# Substitutions at a minibinder's interface with a bacterial cofactor biosynthesis protein

The target is a bacterial dinitrogenase iron-molybdenum cofactor biosynthesis domain-containing protein, with the sequence: MKIAIPSVLPGGLEAQVGAHFGHCDCYTLVDVEDGAVVKSEVIPSCAHEHGGCLAPVNYLADRGVTVLLAGGMGMRPLMGFLQEGVDVYYAAGIETVEKAVAAHIAGELPRFSPNHSCGGGHH

The starting design is an 85-residue minibinder: SEEERLMREFERMLREHKKEAERLFKEMERLAKTRRNKRRFERAKRGNERTIRYLEEVPISARDRIEILEAYRQMLQENYEEIAR

Modelled complex:
């Protein structure tokens, strides 16, 4: 299983989790096997372009990412990840990459939903 | 209540989506001749299954469910049109 986590530079397991998947310094990629981290690497964030809102989706999916842990995301990228076979989990309030990964392995992170984007109007 | 009405509307829309998606996937499978388009078809099929599961399992408002389903139906139609080109 290959997990992507938006990260603050320099990235890596001890790095701070980035608040938004599309506005991060880099991604930390973490390989998990049998409930344990076996490898990690840091890749640069995808450059933003006019009209390129799905570029990070394809960038991560092409690298074999199957799980994304994110604190913020819009509905269009979420659907893009679902279409590409990337499961997205809500990781807001988790300070470091390693803590986010550990929480995911423990089954503690909820699936990402639009309700996670803010404290907006509940009805 | 309005939430209950919107949930009934969502459930109707989801049933209709499942029927239409099945029809579209049969047509996409027939039309996908290149390796690239066969990959597009397989990704769209998996993406539909994942989106339906998400909409059924994740605790979100009925309004959010409707919005996600409508946007996904548009994406699926676009994928179909790309293969049919």
């Amino acid at each position: 299983m290959k997990i992507a986590i938006p990260s603050v530079l320099p990235g890596g397991l001890e790095a701070q989790v980035g608040a938004h998947f599309g506005h991060c310094d880099c991604y930390t990629l973490v390989d998990v096997e049998d409930g344990a981290v076996v490898k990690s690497e840091v890749i640069p964030s995808c450059a933003h372009e006019h009209g390129g809102c799905l570029a990070p989706v394809n960038y991560l999916a092409d690298r074999g990412v199957t799980v994304l842990l994110a604190g913020g995301m819009g509905m269009r990228p979420l659907m893009g990840f679902l279409q590409e076979g990337v499961d997205v989990y809500y990781a807001a309030g988790i300070e470091t990459v390693e803590k986010a990964v550990a929480a995911h392995i423990a089954g503690e992170l909820p699936r990402f939903s639009p309700n996670h984007s803010c404290g907006g109007g509940h009805h | 209540s309005e939430e209950e009405r919107l949930m009934r509307e969502f459930e109707r829309m989801l049933r209709e989506h499942k029927k239409e998606a099945e029809r579209l996937f049969k047509e996409m499978e027939r039309l996908a001749k290149t390796r690239r388009n066969k990959r597009r078809f397989e990704r769209a099929k998996r993406g539909n299954e994942r989106t339906i599961r998400y909409l059924e399992e994740v605790p979100i408002s009925a309004r959010d469910r409707i919005e996600i389903l409508e946007a996904y139906r548009q994406m699926l139609q676009e994928n179909y049109e790309e293969i049919a080109r």

The site on the target combines nonpolar helical residues (M75, M79, L82 and P114), the polar Q83 and E84, and loops that include G85, R111 and F112. The binder meets it with helices 2 and 3 and the loop between them. All structures and effects described here come from computation, and none from experiment. Each step mutates the best design so far, called the parent.

## 1. E67D

Binder E67, in helix 3, rests against target M75. For the E67D variant, we would expect binding on par with the parent's. Aspartate keeps the charge but is one methylene shorter and makes no stable contact, which suggests that this packing contributes little. The parent is retained.

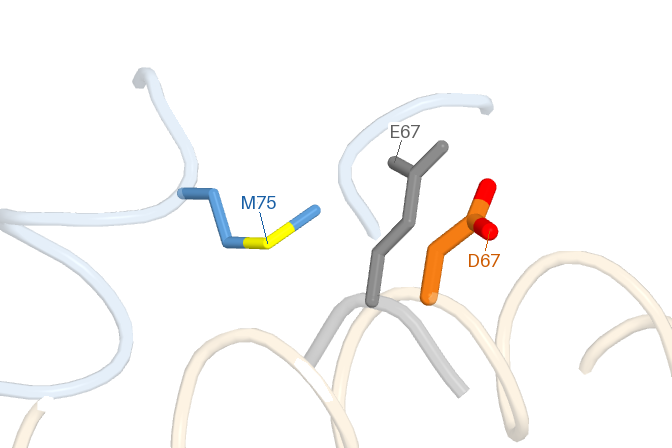
E67D beside target M75, with the old side chain in gray, the new one in orange and target residues in blue. Only one of the repeated predictions is pictured each time, with dashes for its possible hydrogen bonds; only those that persist from model to model count as bonds in the text.

## 2. Y54I+D64Q

Binder Y54, in helix 2, packs against target L82 and hydrogen-bonds to the backbone of target F112, while D64 in helix 3 grazes target P114 and N115. Y54I+D64Q is expected to lower affinity and is set aside. The variant cannot be placed reliably on the target. Isoleucine's lack of a hydroxyl is a plausible cause, although the lost charge at binder position 64 may contribute.

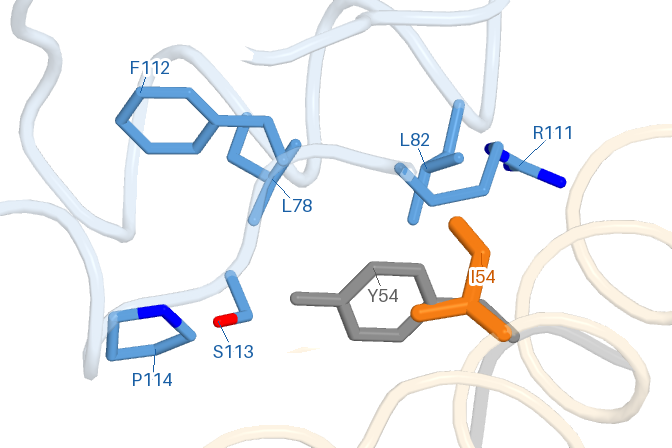
Y54I overlaid on the parent's pose, near target L82 and F112.

## 3. E67K

This mutation reverses the charge of binder E67, which lies against target M75. The prediction is that E67K makes the design bind no differently, so the parent stands. Lysine only brushes target M75, and binder Y72 gains packing against target Q83. With glutamate, aspartate and lysine all comparable, charge seems unimportant here.

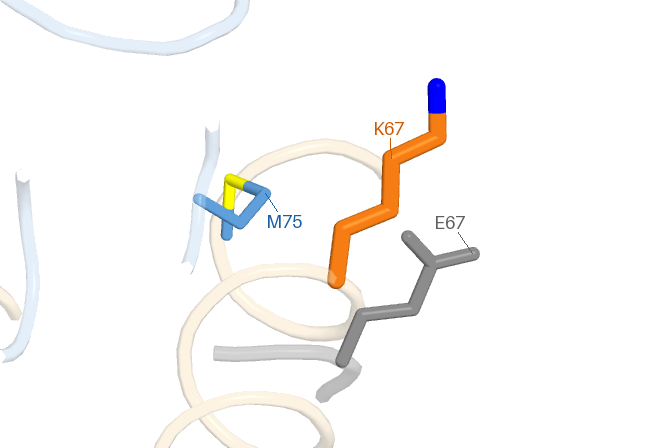
E67K next to target M75.

## 4. Y54V+S61L

Valine replaces binder Y54, the partner of target L82 and F112, and leucine replaces S61, a binder loop residue with no lasting contact. For this variant, we would expect weaker binding than the parent's, and it is not kept. No dependable binding geometry emerges. Valine probably cannot reach across the surface that tyrosine covers, though its effect is not separated from that of S61L.

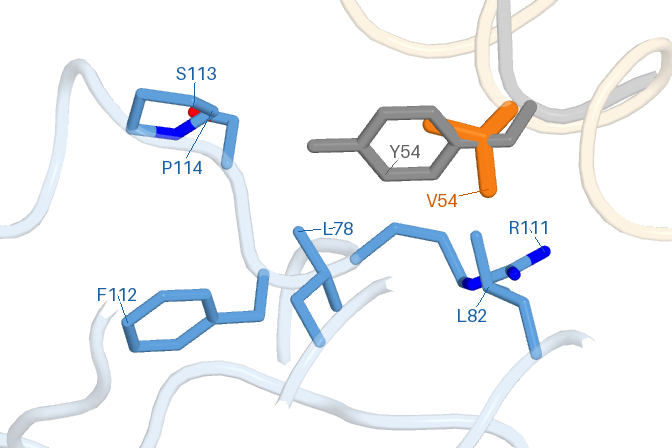
Y54V superimposed on the parent's pose, with target L78, L82 and F112.

## 5. I60Y

I60, in the binder's loop, lightly touches target S113, P114 and N115. I60Y is expected to leave affinity intact, and the parent stays. The tyrosine hydrogen-bonds to the target's F112 backbone and packs against target S113. Binder R50 gains a hydrogen bond to the target's Q83 backbone and binder E67 reaches target P114, but binder I68 loses target M75. These changes may offset one another.

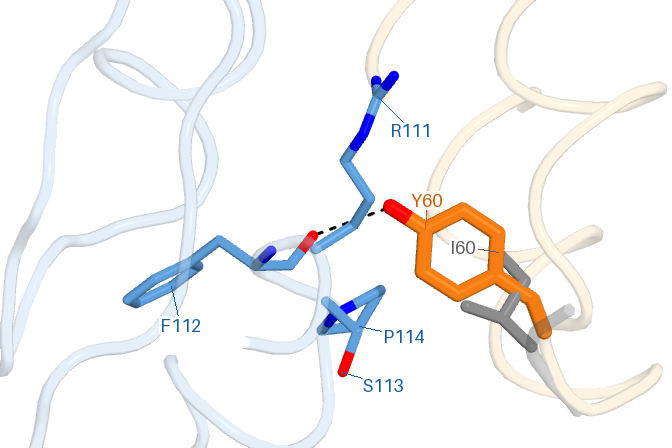
I60Y near target F112 and S113, with the parent laid onto the variant's pose.

## 6. V58N+N79M

V58 in the binder's loop packs against target R111, and N79 in helix 3 hydrogen-bonds to target Q83. The pair makes no appreciable difference to predicted binding and is not adopted. Binder N58 keeps only marginal contact with target R111, while the new methionine trades the hydrogen bond for packing against target Q83. A new hydrogen bond from binder R50 to that glutamine's backbone may compensate.

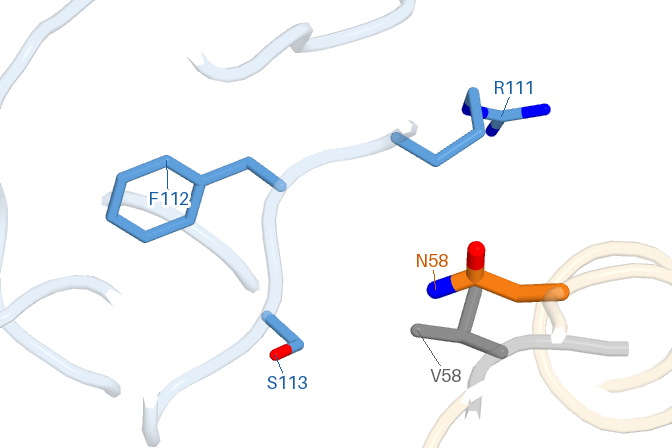
V58N alongside target R111, F112 and S113.

## 7. Y54R

Arginine replaces binder Y54, whose ring meets target L82 and whose hydrogen bond reaches target F112. For Y54R, we would expect binding to be weaker than the parent's, so tyrosine stays. The variant's placement is uncertain. Arginine is long and can donate hydrogen bonds, so those properties alone appear insufficient. Its flexibility, or its positive charge near target R111, may count against it.

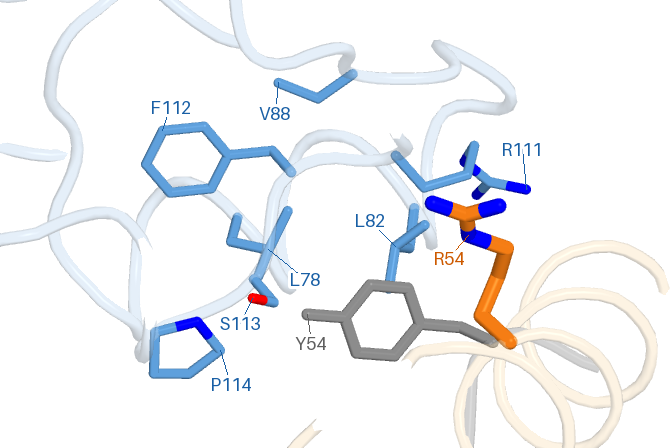
Y54R overlaid on the parent's pose, among target L82, R111 and F112.

## 8. Y54I

Isoleucine again replaces the binder tyrosine that spans target L82 and F112, this time with binder D64 unchanged. Y54I is expected to reduce affinity and is dropped. Once more, no reliable complex is obtained. The mutation is thus unfavorable even without D64Q, and hydrophobicity alone seems a poor substitute for a flat ring tipped with a hydroxyl.

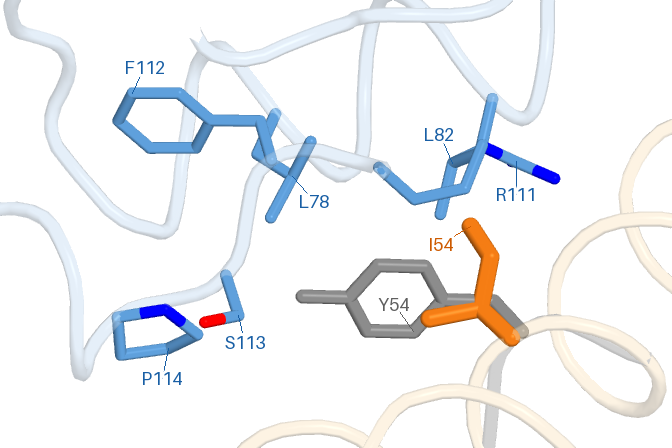
Y54I laid onto the parent's pose, with target L78, L82 and F112.

## 9. R43Y+G47I

In binder helix 2, R43 forms a salt bridge with target E84, and G47 skims target L82 and Q83. R43Y+G47I is predicted to make the design bind worse, and the parent is kept. The variant has no well-defined position on the target. Tyrosine cannot preserve the ion pair, and isoleucine may crowd a close approach that glycine permits. Either could be responsible.

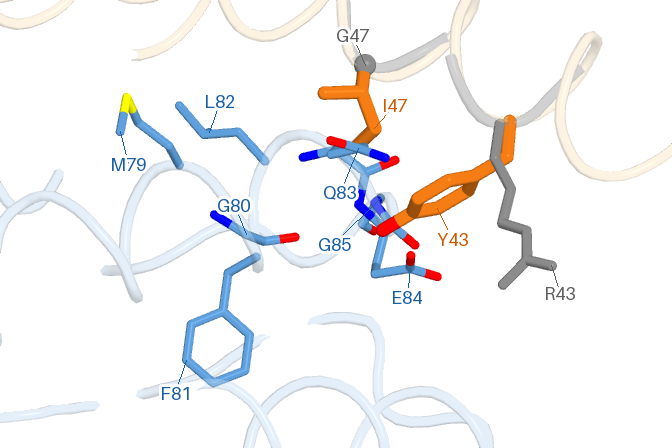
R43Y+G47I superimposed on the parent's pose, near target L82, Q83 and E84.

## 10. Y54Q+P59E

Binder Y54 contacts target L82 and F112, whereas P59 in the binder's loop just reaches target N115. For Y54Q+P59E, we would expect far weaker binding than the parent's, and neither mutation is retained. The binding geometry is unresolved. Glutamine offers hydrogen bonding without an aromatic surface, and removing proline may also loosen the loop, but the two contributions cannot be separated.

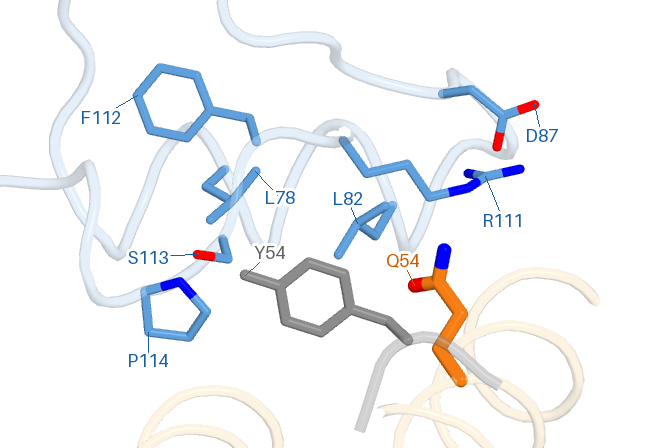
Y54Q with target L82, R111 and F112.

## 11. A71G+M75S

In binder helix 3, A71 packs against target M79, and the binder's own M75 against target M79 and Q83. A71G+M75S is expected to raise affinity greatly, and the variant becomes the parent.

The backbone of binder G71 now hydrogen-bonds to target Q83, against which binder S75 also packs. Helix 2 gains salt bridges from R43 to target D62 and from R50 and R53 to target D87, while binder I68 loses contact with target P114. The smaller side chains plausibly let the binder settle differently, bringing distant charges together. Neither mutation can be credited alone.

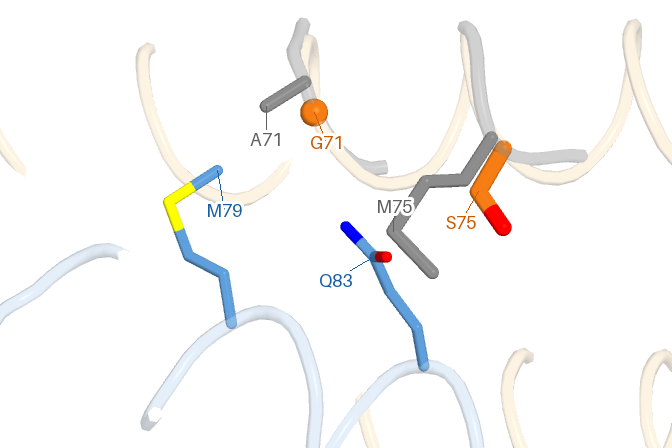
A71G+M75S near target M79 and Q83, with the previous binder laid onto the new pose.

## 12. R46T+I68V

In the new parent, R46 of helix 2 lies against target G85, and I68 of helix 3 against target M75. R46T+I68V makes the computed binding far worse and is discarded. The variant cannot be positioned with confidence. Both side chains are shortened, so both helices may lose support at once.

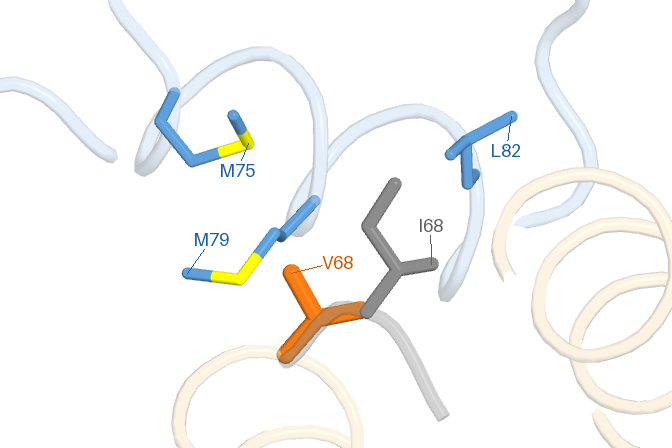
I68V among target M75, M79 and L82.

## 13. R46Q+I68T

The same binder residues, which touch target G85 and M75 respectively, now become glutamine and threonine. For this variant, we would expect much weaker binding, so the parent is unchanged. Again there is no trustworthy placement. Glutamine retains more of arginine's length but none of its charge, and threonine brings a hydroxyl to a nonpolar contact. At least one of the original residues appears important, though the paired mutations do not reveal which.

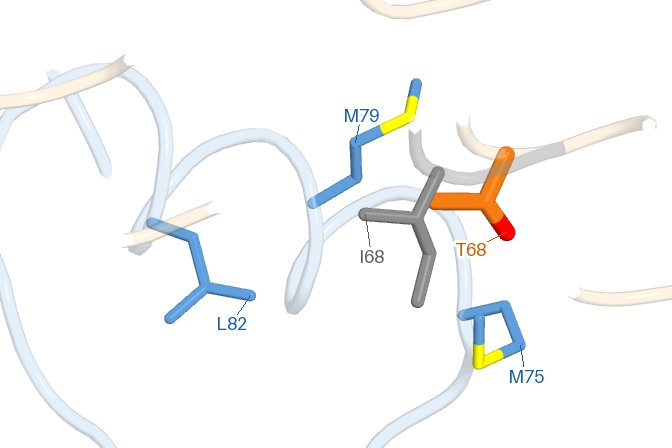
I68T with target M75, M79 and L82.

## 14. D64F

Binder D64, in helix 3, packs against target M75 and P114 in the current parent. D64F is expected to lower affinity and is not carried forward. Phenylalanine keeps only the contact with target P114, and binder R53 loses its salt bridge to target D87. The bulky ring may shift the binder enough to disturb helix 2.

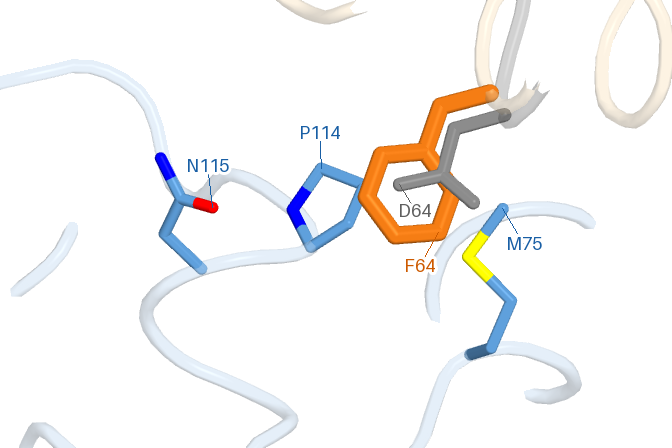
D64F beside target M75, P114 and N115.

## 15. D64E+Y72L

In binder helix 3, D64 contacts target M75 and P114, and Y72 rests on target Q83. D64E+Y72L is predicted to make the design bind better, and it becomes the parent. Binder E64 keeps the aspartate's partners, L72 only grazes target Q83, and binder I68 gains target M79. Glutamate's extra methylene may improve the fit while preserving the charge, but the smaller residue at binder position 72 could equally help.

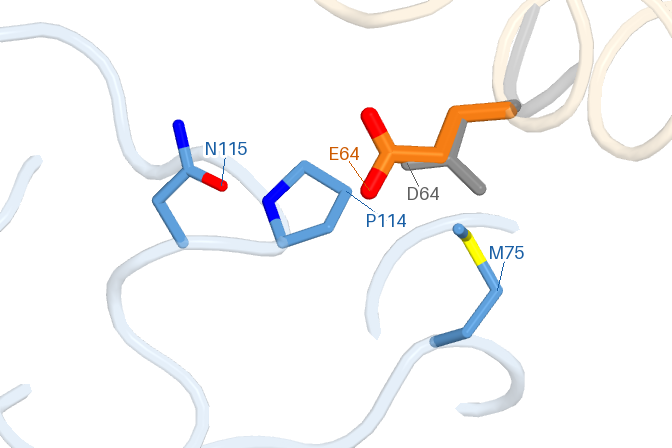
D64E near target M75, P114 and N115.

## 16. E64L

Leucine replaces binder E64, which sits against target M75 and P114. For E64L, we would expect binding far weaker than the parent's, so glutamate stays. Leucine keeps both contacts, although binder I60 loses its packing against target P114. The contacts do not readily explain so large a decline. Together with D64F, it suggests that this position prefers an acidic or polar tip despite its nonpolar partners.

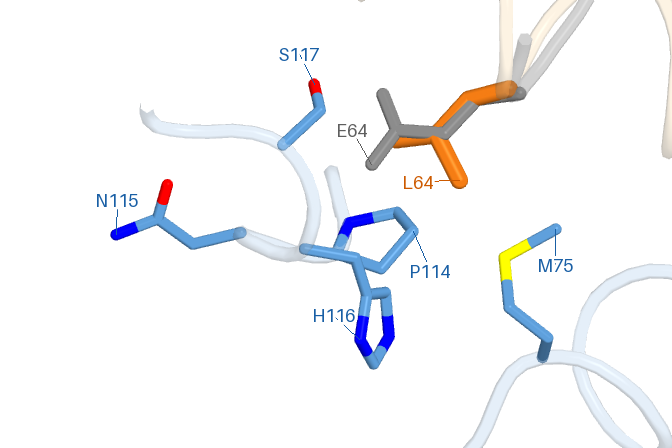
E64L with target M75, P114, N115 and H116.

## 17. R50V

Binder R50, in helix 2, packs against target G85 in this parent. R50V is expected to raise affinity and is carried forward. Valine keeps that contact and adds packing against target L82 and D87. A compact, branched side chain probably fits this patch more snugly than a long, flexible arginine.

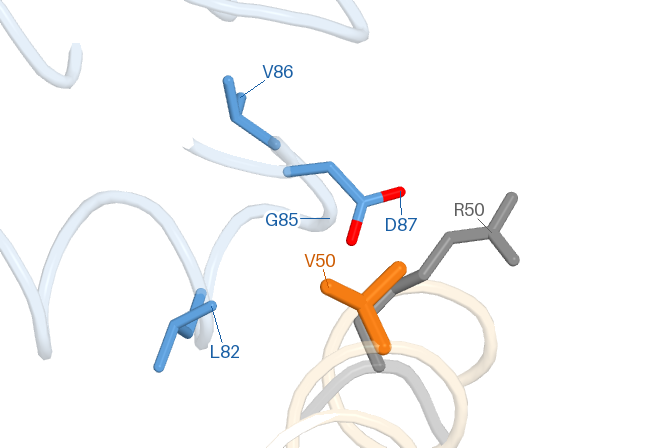
R50V among target L82, G85, V86 and D87.

## The final design and what the target favors

The best design is the product of step 17. It carries R50V+D64E+A71G+Y72L+M75S and is predicted to bind far better than the starting design, with a confidently modelled interface.

Its sequence is: SEEERLMREFERMLREHKKEAERLFKEMERLAKTRRNKRRFERAKRGNEVTIRYLEEVPISARERIEILEGLRQSLQENYEEIAR

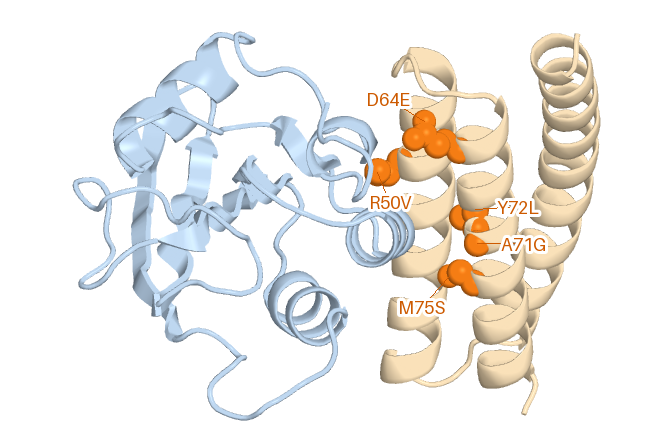
The final complex, with the target in pale blue, the binder in pale orange and side chains that differ from the start as orange spheres.

On binder helix 2, the predictions favor tyrosine at position 54, packing against target L82 and hydrogen-bonding to the target's F112 backbone, with a compact valine one turn away at position 50. Complementary charges flank this center: binder R43 pairs with target D62 and E84, binder R53 with target D87, and binder E57 with target R111. Binder T51 adds a hydrogen bond to the target's L82 backbone, and binder R46 covers target G85.

On helix 3, they favor an acidic residue at position 64 against target M75 and P114, isoleucine at 68 against target M75 and M79, and the small pair G71 and S75 facing target Q83. Binder positions 58, 60, 67 and 79 appear more tolerant, at least in the starting design.

The predictions argue against replacing binder Y54 with an aliphatic or flexible polar residue, and against a hydrophobic side chain at position 64. They also disfavor shortening binder R46 and I68 together, or removing the charge of R43 while adding bulk at G47.